The starting design is a 126-residue nanobody set against a bacterial DUF2283 domain-containing protein. Its residues are numbered sequentially, not by an antibody scheme.

Target: MKLEYDAEADAAYIRLSDKLSHQTEEESDVCIVDYDEKGHVVAIELLSVFGFAGTSLYALVQKGLLSSENAESLLRELRNALVTA

Starting design: QVQLQESGGGLVMTGGSLRLSCAVSGRIYVGYIIAWFRQAPGKEREFVSGMRLIGDETYSADSVKDRFTISRDKTKNTVYLQMNSLKPEDTAVYYCAAARLGYVDLDTPASAYAYWGQGTQVTVSS

Computed backbone of the complex, before any changes:
């Protein structure tokens, strides 16, 4: 997993796979997910990270699109990125 | 859906300058890369310059890196290609293209780009 945070936009782009994005879905107003040809998640984009990152990641866990372990790891990484930004 | 529309092409003398514009419509996010490609008659489409919207990181092909600059205006959803010191070999149809980042970073091939404009002709006369 590789996470990039853009402090000016308050947005994060998270790469979960080295495969190309085949289809992109707006799972919510603040959560965009990229899928490969087989329907597996390859990337997640979070908007309004300061207010909504946890909500967005938990929603993906509830949908079976992200493991709880990965969601917790991403939240730790985002918290660190917000502190250093 | 992302839609792209190029403008700013035309006829220019060797040594001249042009600025191409790529108007982006639809929902655009920091997880996109926007790039310029060009295609001369009888040649394959080649990468010119690209911008990762996260952090506004740019990359240009070696043949143009000291003459062409990619930039954007966030308030207008527009990406620009400033072309200076133009040469006859820069004559081509220039295309604006967009892709989701995924693992599409450096040396992004044209096949990775899902959205394309119709192109704008640039002709550099001697």
């Amino acid at each position: 997993m590789k996470l990039e945070y853009d402090a000016e936009a308050d947005a994060a782009y998270i790469r979960l796979s080295d495969k190309l994005s085949h289809q992109t879905e707006e799972e919510s107003d603040v959560c965009i997910v990229d899928y490969d040809e087989k329907g597996h998640v390859v990337a997640i984009e979070l908007l309004s990270v300061f207010g909504f990152a946890g909500t967005s990641l938990y929603a993906l866990v509830q949908k079976g699109l992200l493991s709880s372990e990965n969601a917790e790891s991403l939240l730790r990484e985002l918290r660190n990125a917000l502190v250093t930004a | 859906q992302v839609q792209l529309q190029e403008s700013g092409g035309g006829l220019v003398m060797t040594g001249g300058s042009l600025r191409l514009s790529c108007a982006v419509s639809g929902r655009i996010y920091v997880g996109y890369i926007i790039a310029w490609f060009r295609q001369a008659p009888g040649k394959e489409r080649e990468f010119v310059s690209g911008m990762r919207l996260i952090g506004d990181e740019t990359y240009s092909a070696d043949s143009v890196k000291d003459r062409f600059t990619i930039s954007r205006d966030k308030t207008k959803n527009t990406v620009y290609l400033q072309m200076n010191s133009l040469k006859p070999e820069d004559t081509a149809v220039y295309y604006c293209a967009a892709a989701r980042l995924g693992y599409v970073d450096l040396d992004t091939p044209a096949s990775a780009y899902a959205y394309w404009g119709q192109g704008t002709q640039v002709t550099v006369s001697s």

All structures and binding changes here are computed predictions, not laboratory measurements.

The nanobody sits on an acid-rich surface made mostly of strands. In CDR1, Tyr29 lies against target Ile32, Glu45 and Leu47, while the backbones of Val30 and Gly31 hydrogen-bond to Glu45. In CDR2, Arg52 pairs with target Glu4, and Ile54 covers Glu4, Asp6 and Tyr13. CDR3 sends Arg100 to target Asp34 and Glu45, with Leu101 and Gly102 at Tyr13. Framework Lys74 reaches target Glu8.

Replacing Tyr29 with Leu is predicted to boost binding. Leucine gives up a hydrogen bond to target Glu26 but keeps the packing against Ile32, Glu45 and Leu47, so a compact aliphatic side chain seems to suit this partly hydrophobic patch. Binder Arg27 also gains a hydrogen bond to the backbone of target Asp29. Leu29 is carried forward.

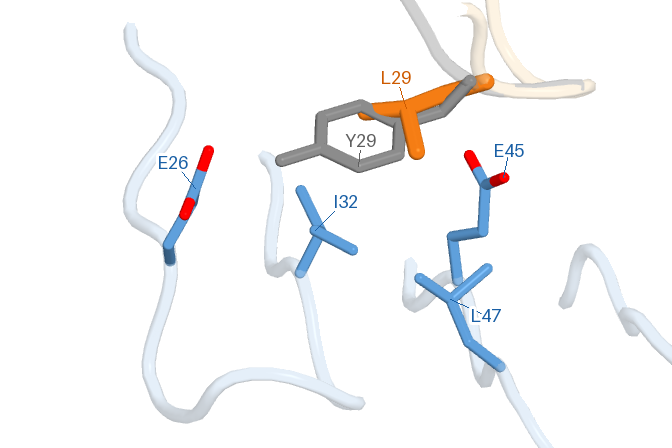
Tyr29 to Leu by target Glu26, Ile32, Glu45 and Leu47, with the old side chain gray, the new one orange and the target blue. Dashes in these pictures mark polar contacts in a single prediction; the description keeps to bonds found in a majority of the models.

With Arg100 changed to Ser, predicted affinity decreases sharply. Arginine lies against target Thr24 and forms salt bridges with Asp34 and Glu45. Serine has neither the reach nor the charge for this, and the complex can no longer be modelled reliably.

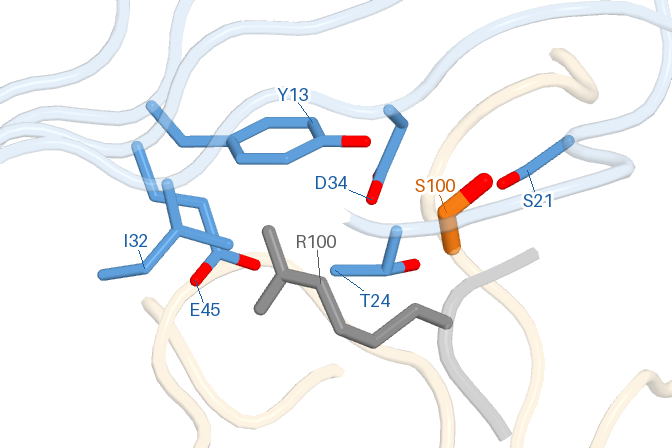
Arg100 to Ser near target Thr24, Asp34 and Glu45.

Arg27 to Tyr, in CDR1, is predicted to be neutral. The salt bridge to target Glu26 and the bond to Asp29 disappear, and tyrosine only grazes Leu47. New CDR3 contacts with target Ser21, His22 and Gln23 may compensate. The replacement is not kept.

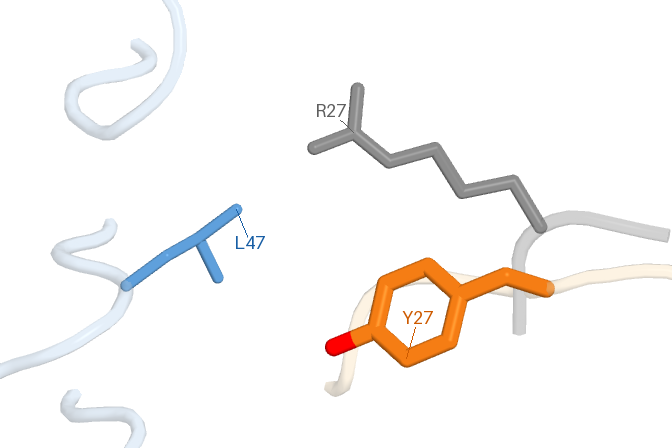
Arg27 to Tyr near target Leu47.

Changing Gly102 to Pro leaves predicted binding about the same. Glycine only brushes target Tyr13 and Arg15, and proline is just as loosely engaged with Arg15, Asp18 and Lys19. The loop apparently tolerates the rigid ring without profiting from it, and Gly102 stays.

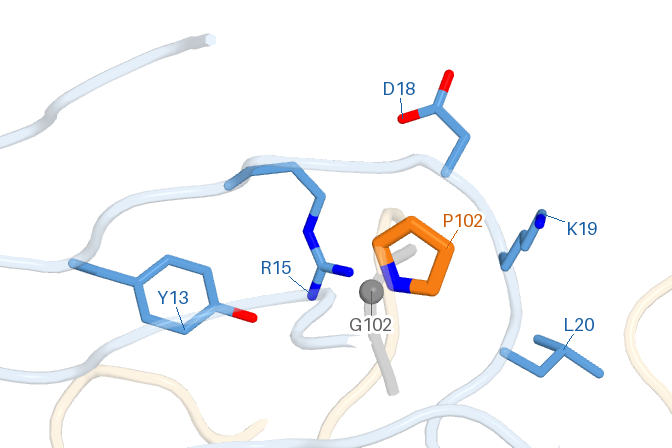
Gly102 to Pro near target Tyr13, Arg15, Asp18 and Lys19.

Arg100 to Lys gives a much poorer predicted binder. Lysine keeps the salt bridge to target Asp34 but loses Glu45 and the packing against Thr24 and Asp34. Positive charge alone seems insufficient: arginine's broad guanidinium group can span both carboxylates, which lysine's amine does not do here.

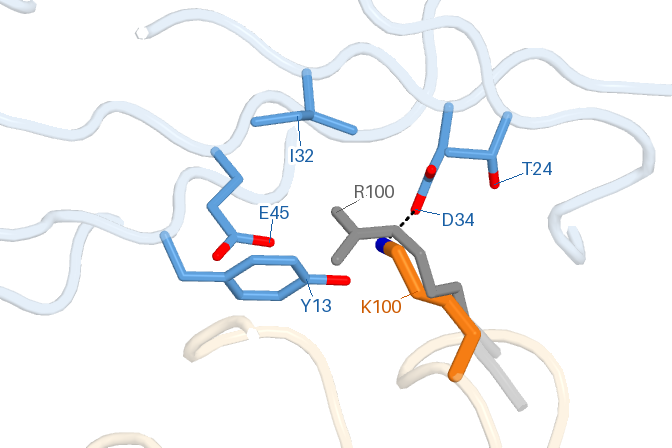
Arg100 to Lys near target Thr24, Asp34 and Glu45.

The design with Val30 changed to His comes out far behind in the prediction. Valine nestles against target Asp6, Ala11 and Glu45. Histidine adds a hydrogen bond to Glu45, but its packing moves to Ala9 and Ala11, and binder Leu29 loses target Leu47. The ring is probably too bulky for this spot.

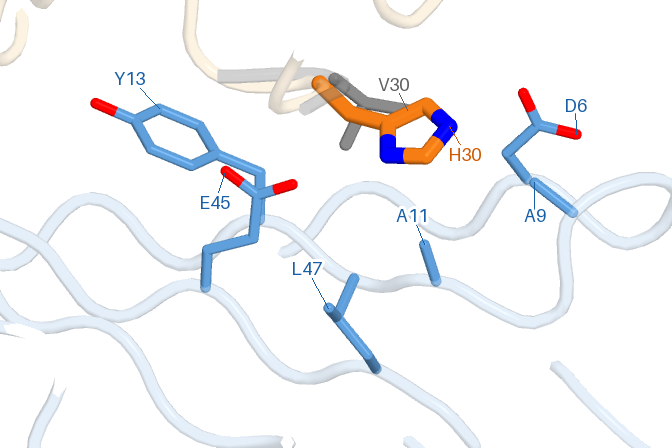
Val30 to His among target Asp6, Ala9, Ala11 and Glu45.

Tyr103 to Lys, in CDR3, is predicted to diminish binding. Tyrosine rests against target Leu20, whereas lysine lies by Ser21. A flexible, charged chain is plausibly a poor substitute for the ring's broad surface.

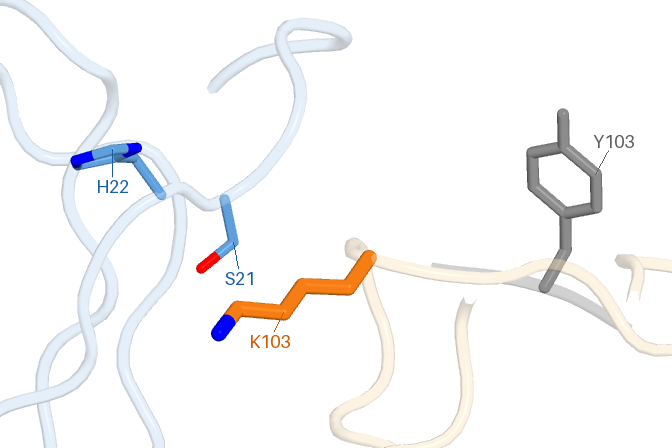
Tyr103 to Lys near target Ser21 and His22.

When Asp107 becomes Ile, predicted affinity increases. Neither side chain at this CDR3 position makes consistent contact with the target. Elsewhere, binder Ile54 trades target Asp6 for Ala12, and framework Arg72 pairs with Asp6, but the Lys100 design shows these changes too, so they do not explain the gain. Removing a negative charge near an acidic target may help. Ile107 joins Leu29 in the best design so far.

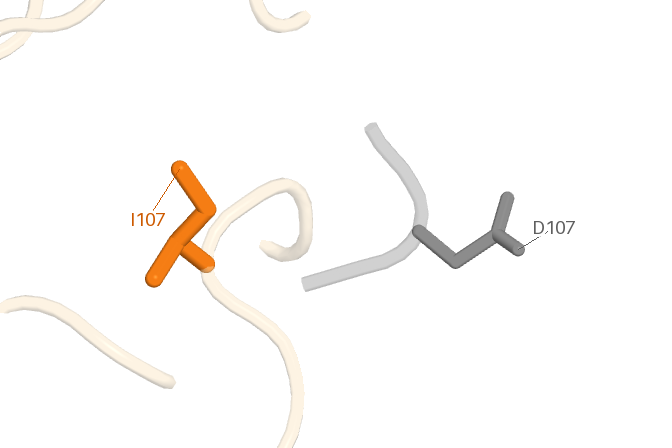
Asp107 to Ile, with no target residue close enough to be drawn.

Arg27 to Leu is predicted to be beneficial. Leucine abandons the salt bridge to target Glu26 and the bond to Asp29 and finds no lasting partner, while binder Ile54 regains target Asp6. Together with the tyrosine result, this suggests that arginine's contacts are dispensable, although the gain itself has no clear explanation. Leu27 is carried forward.

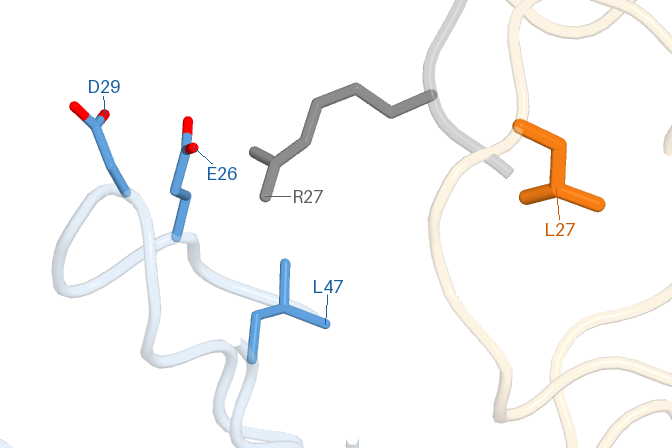
Arg27 to Leu near target Glu26, Asp29 and Leu47.

Replacing Leu53 with Asn, in CDR2, is predicted to be strongly deleterious. Leucine only skims target Asp6, and asparagine makes no persistent contact. Yet the nanobody settles differently, and its Leu29 leaves target Ile32, Glu45 and Leu47. Leu53 may therefore support the arrangement of the binding loops.

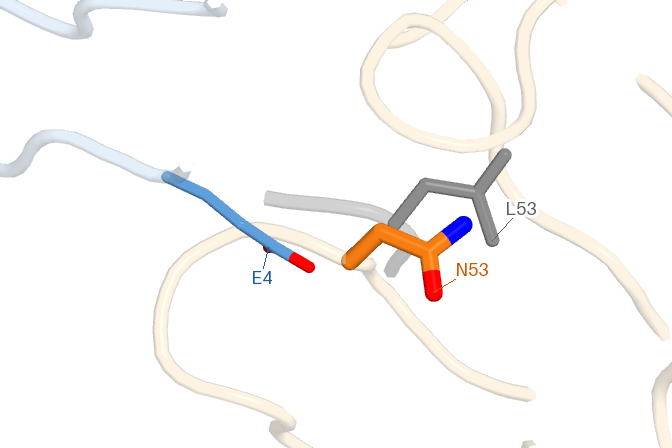
Leu53 to Asn near target Glu4.

Gly55 to Ala, also in CDR2, comes out behind in the prediction. A faint contact with target Glu4 gives way to an equally faint one with Asp6, and the neighbouring binder residue Ile54 loses target Ala12. Even a methyl group may disturb this turn.

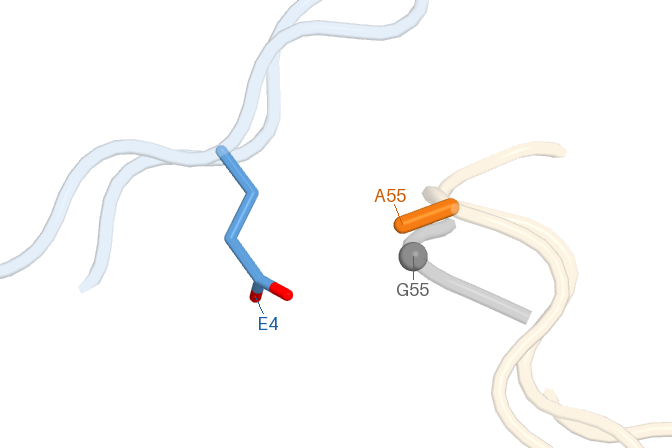
Gly55 to Ala near target Glu4.

Tyr103 to Arg makes a poorer predicted binder. In the best design so far, the tyrosine now lies along target Ser21, His22 and Gln23 and hydrogen-bonds to Gln23 and Thr24. Arginine forms hydrogen bonds with Ser21 and Thr24 but lacks that packing, which suggests that polar contacts cannot replace the ring.

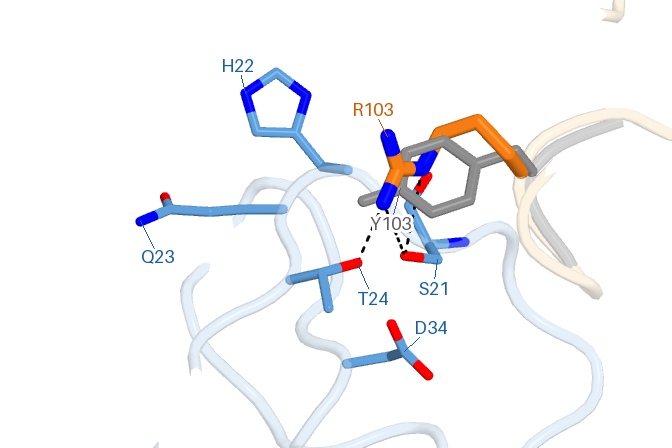
Tyr103 to Arg along target Ser21, His22, Gln23 and Thr24.

Predicted affinity decreases steeply when Tyr103 becomes Ser. Serine only brushes target Leu20 and Ser21, and binder Ile54 loses target Tyr5 and Ala12. A hydroxyl on so short a side chain presumably cannot reach tyrosine's partners.

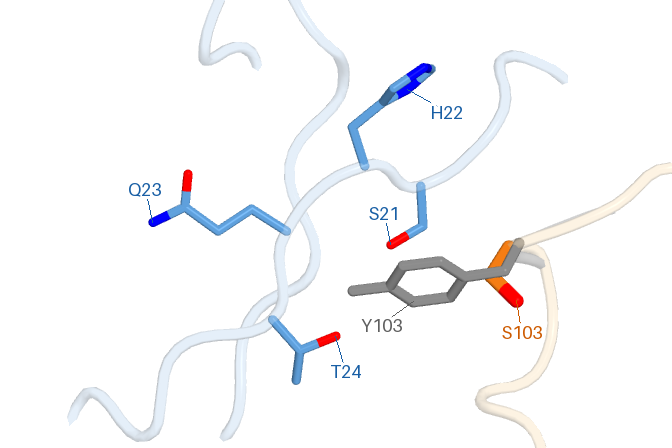
Tyr103 to Ser near target Ser21, His22, Gln23 and Thr24.

Tyr103 to Pro is predicted to diminish binding greatly. Proline sits against target Arg15, Asp18 and Leu20, giving up tyrosine's packing and hydrogen bonds. Binder Leu101 gains a backbone hydrogen bond to Arg15, but Leu29 and Ile54 both lose contacts. The constrained backbone may redirect CDR3 at a cost to the other loops.

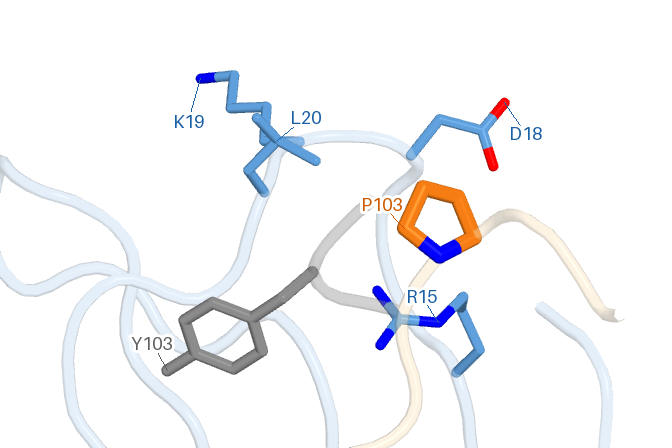
Tyr103 to Pro by target Arg15, Asp18, Lys19 and Leu20.

Changing Gly55 to Glu is predicted to be highly deleterious. The resulting complex is too uncertain for its contacts to be read. Glycine lies close to target Glu4, so charge repulsion probably adds to the cost of placing a side chain here.

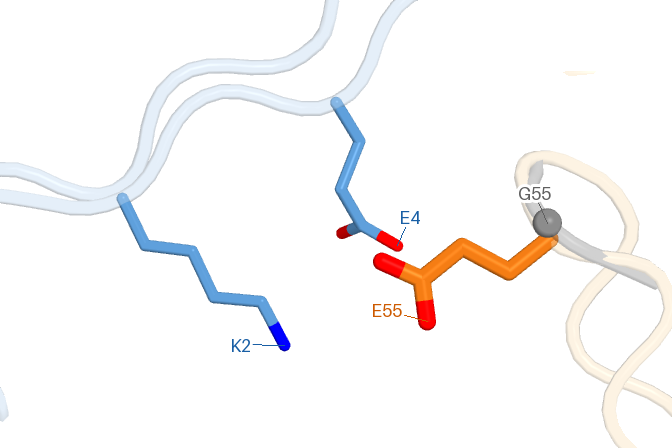
Gly55 to Glu near target Lys2 and Glu4, laid onto the earlier design's pose.

With Val30 replaced by Arg, the design falls far behind in the prediction. Arginine keeps the backbone bond to target Glu45 and gains a salt bridge to Asp34, but leaves Ala11. The nanobody moves, breaking the salt bridges from its Lys74 to target Asp6 and Glu8. As with histidine, excess size seems to outweigh a new polar contact.

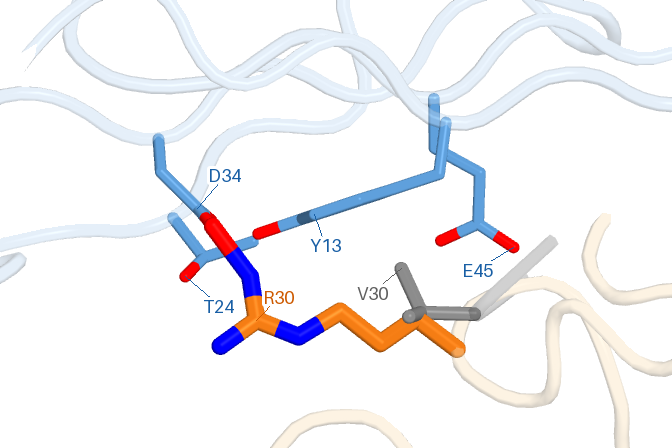
Val30 to Arg near target Tyr13, Asp34 and Glu45.

Gly55 to Tyr yields a poorer predicted binder. Where glycine hardly meets the target, tyrosine lies across Glu4, Tyr5 and Asp6 and forms hydrogen bonds with the latter two. Binder Ile54, however, loses target Tyr5 and Ala12. Since alanine and glutamate also fall behind, the turn may depend on glycine's small size or backbone freedom.

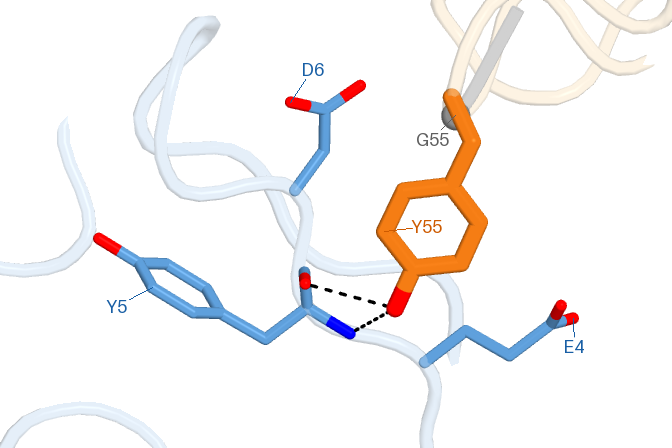
Gly55 to Tyr against target Glu4, Tyr5 and Asp6.

The best design overall combines Tyr29 to Leu, Asp107 to Ile and Arg27 to Leu. It is a far better predicted binder than the start, and its interface is modelled with confidence.

Final design: QVQLQESGGGLVMTGGSLRLSCAVSGLILVGYIIAWFRQAPGKEREFVSGMRLIGDETYSADSVKDRFTISRDKTKNTVYLQMNSLKPEDTAVYYCAAARLGYVDLITPASAYAYWGQGTQVTVSS

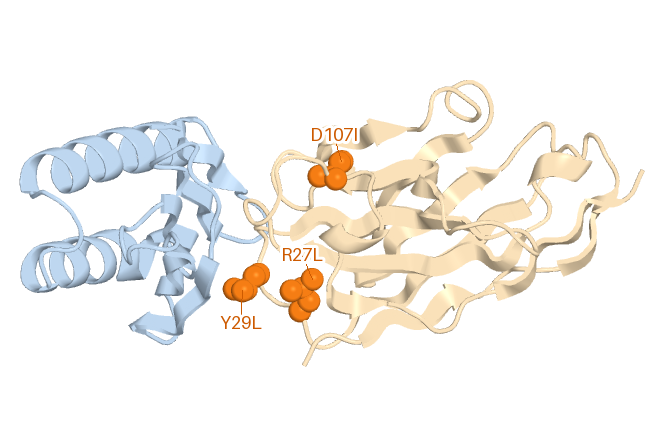
The final complex, with the target pale blue, the binder pale orange and side chains that differ from the start as orange spheres.

Against this target, the predictions favor arginine at binder position 100, bridging target Asp34 and Glu45, and tyrosine at 103, supplying both packing and hydrogen bonds from target Ser21 to Thr24. In CDR1 they favor leucine at 29 on the Ile32 and Leu47 patch, and a small hydrophobic residue such as valine at 30, with the backbone of 30 and 31 bonded to target Glu45. In CDR2 they favor Leu53 and Gly55 flanking Ile54, which spreads over target Glu4, Tyr5, Asp6, Ala12 and Tyr13. Binder Arg52, Arg72 and Lys74 meet the acidic Glu4, Asp6 and Glu8, although neither they nor Ile54 are varied here. Away from direct contact, aliphatic residues at 27 and 107 score ahead of the original charged ones.

The predictions argue against shortening Arg100, removing the aromatic ring at 103, enlarging 30, making 53 polar, or adding a side chain at 55, especially an acidic one. A new hydrogen bond or salt bridge is not expected to help when it displaces the packing around it.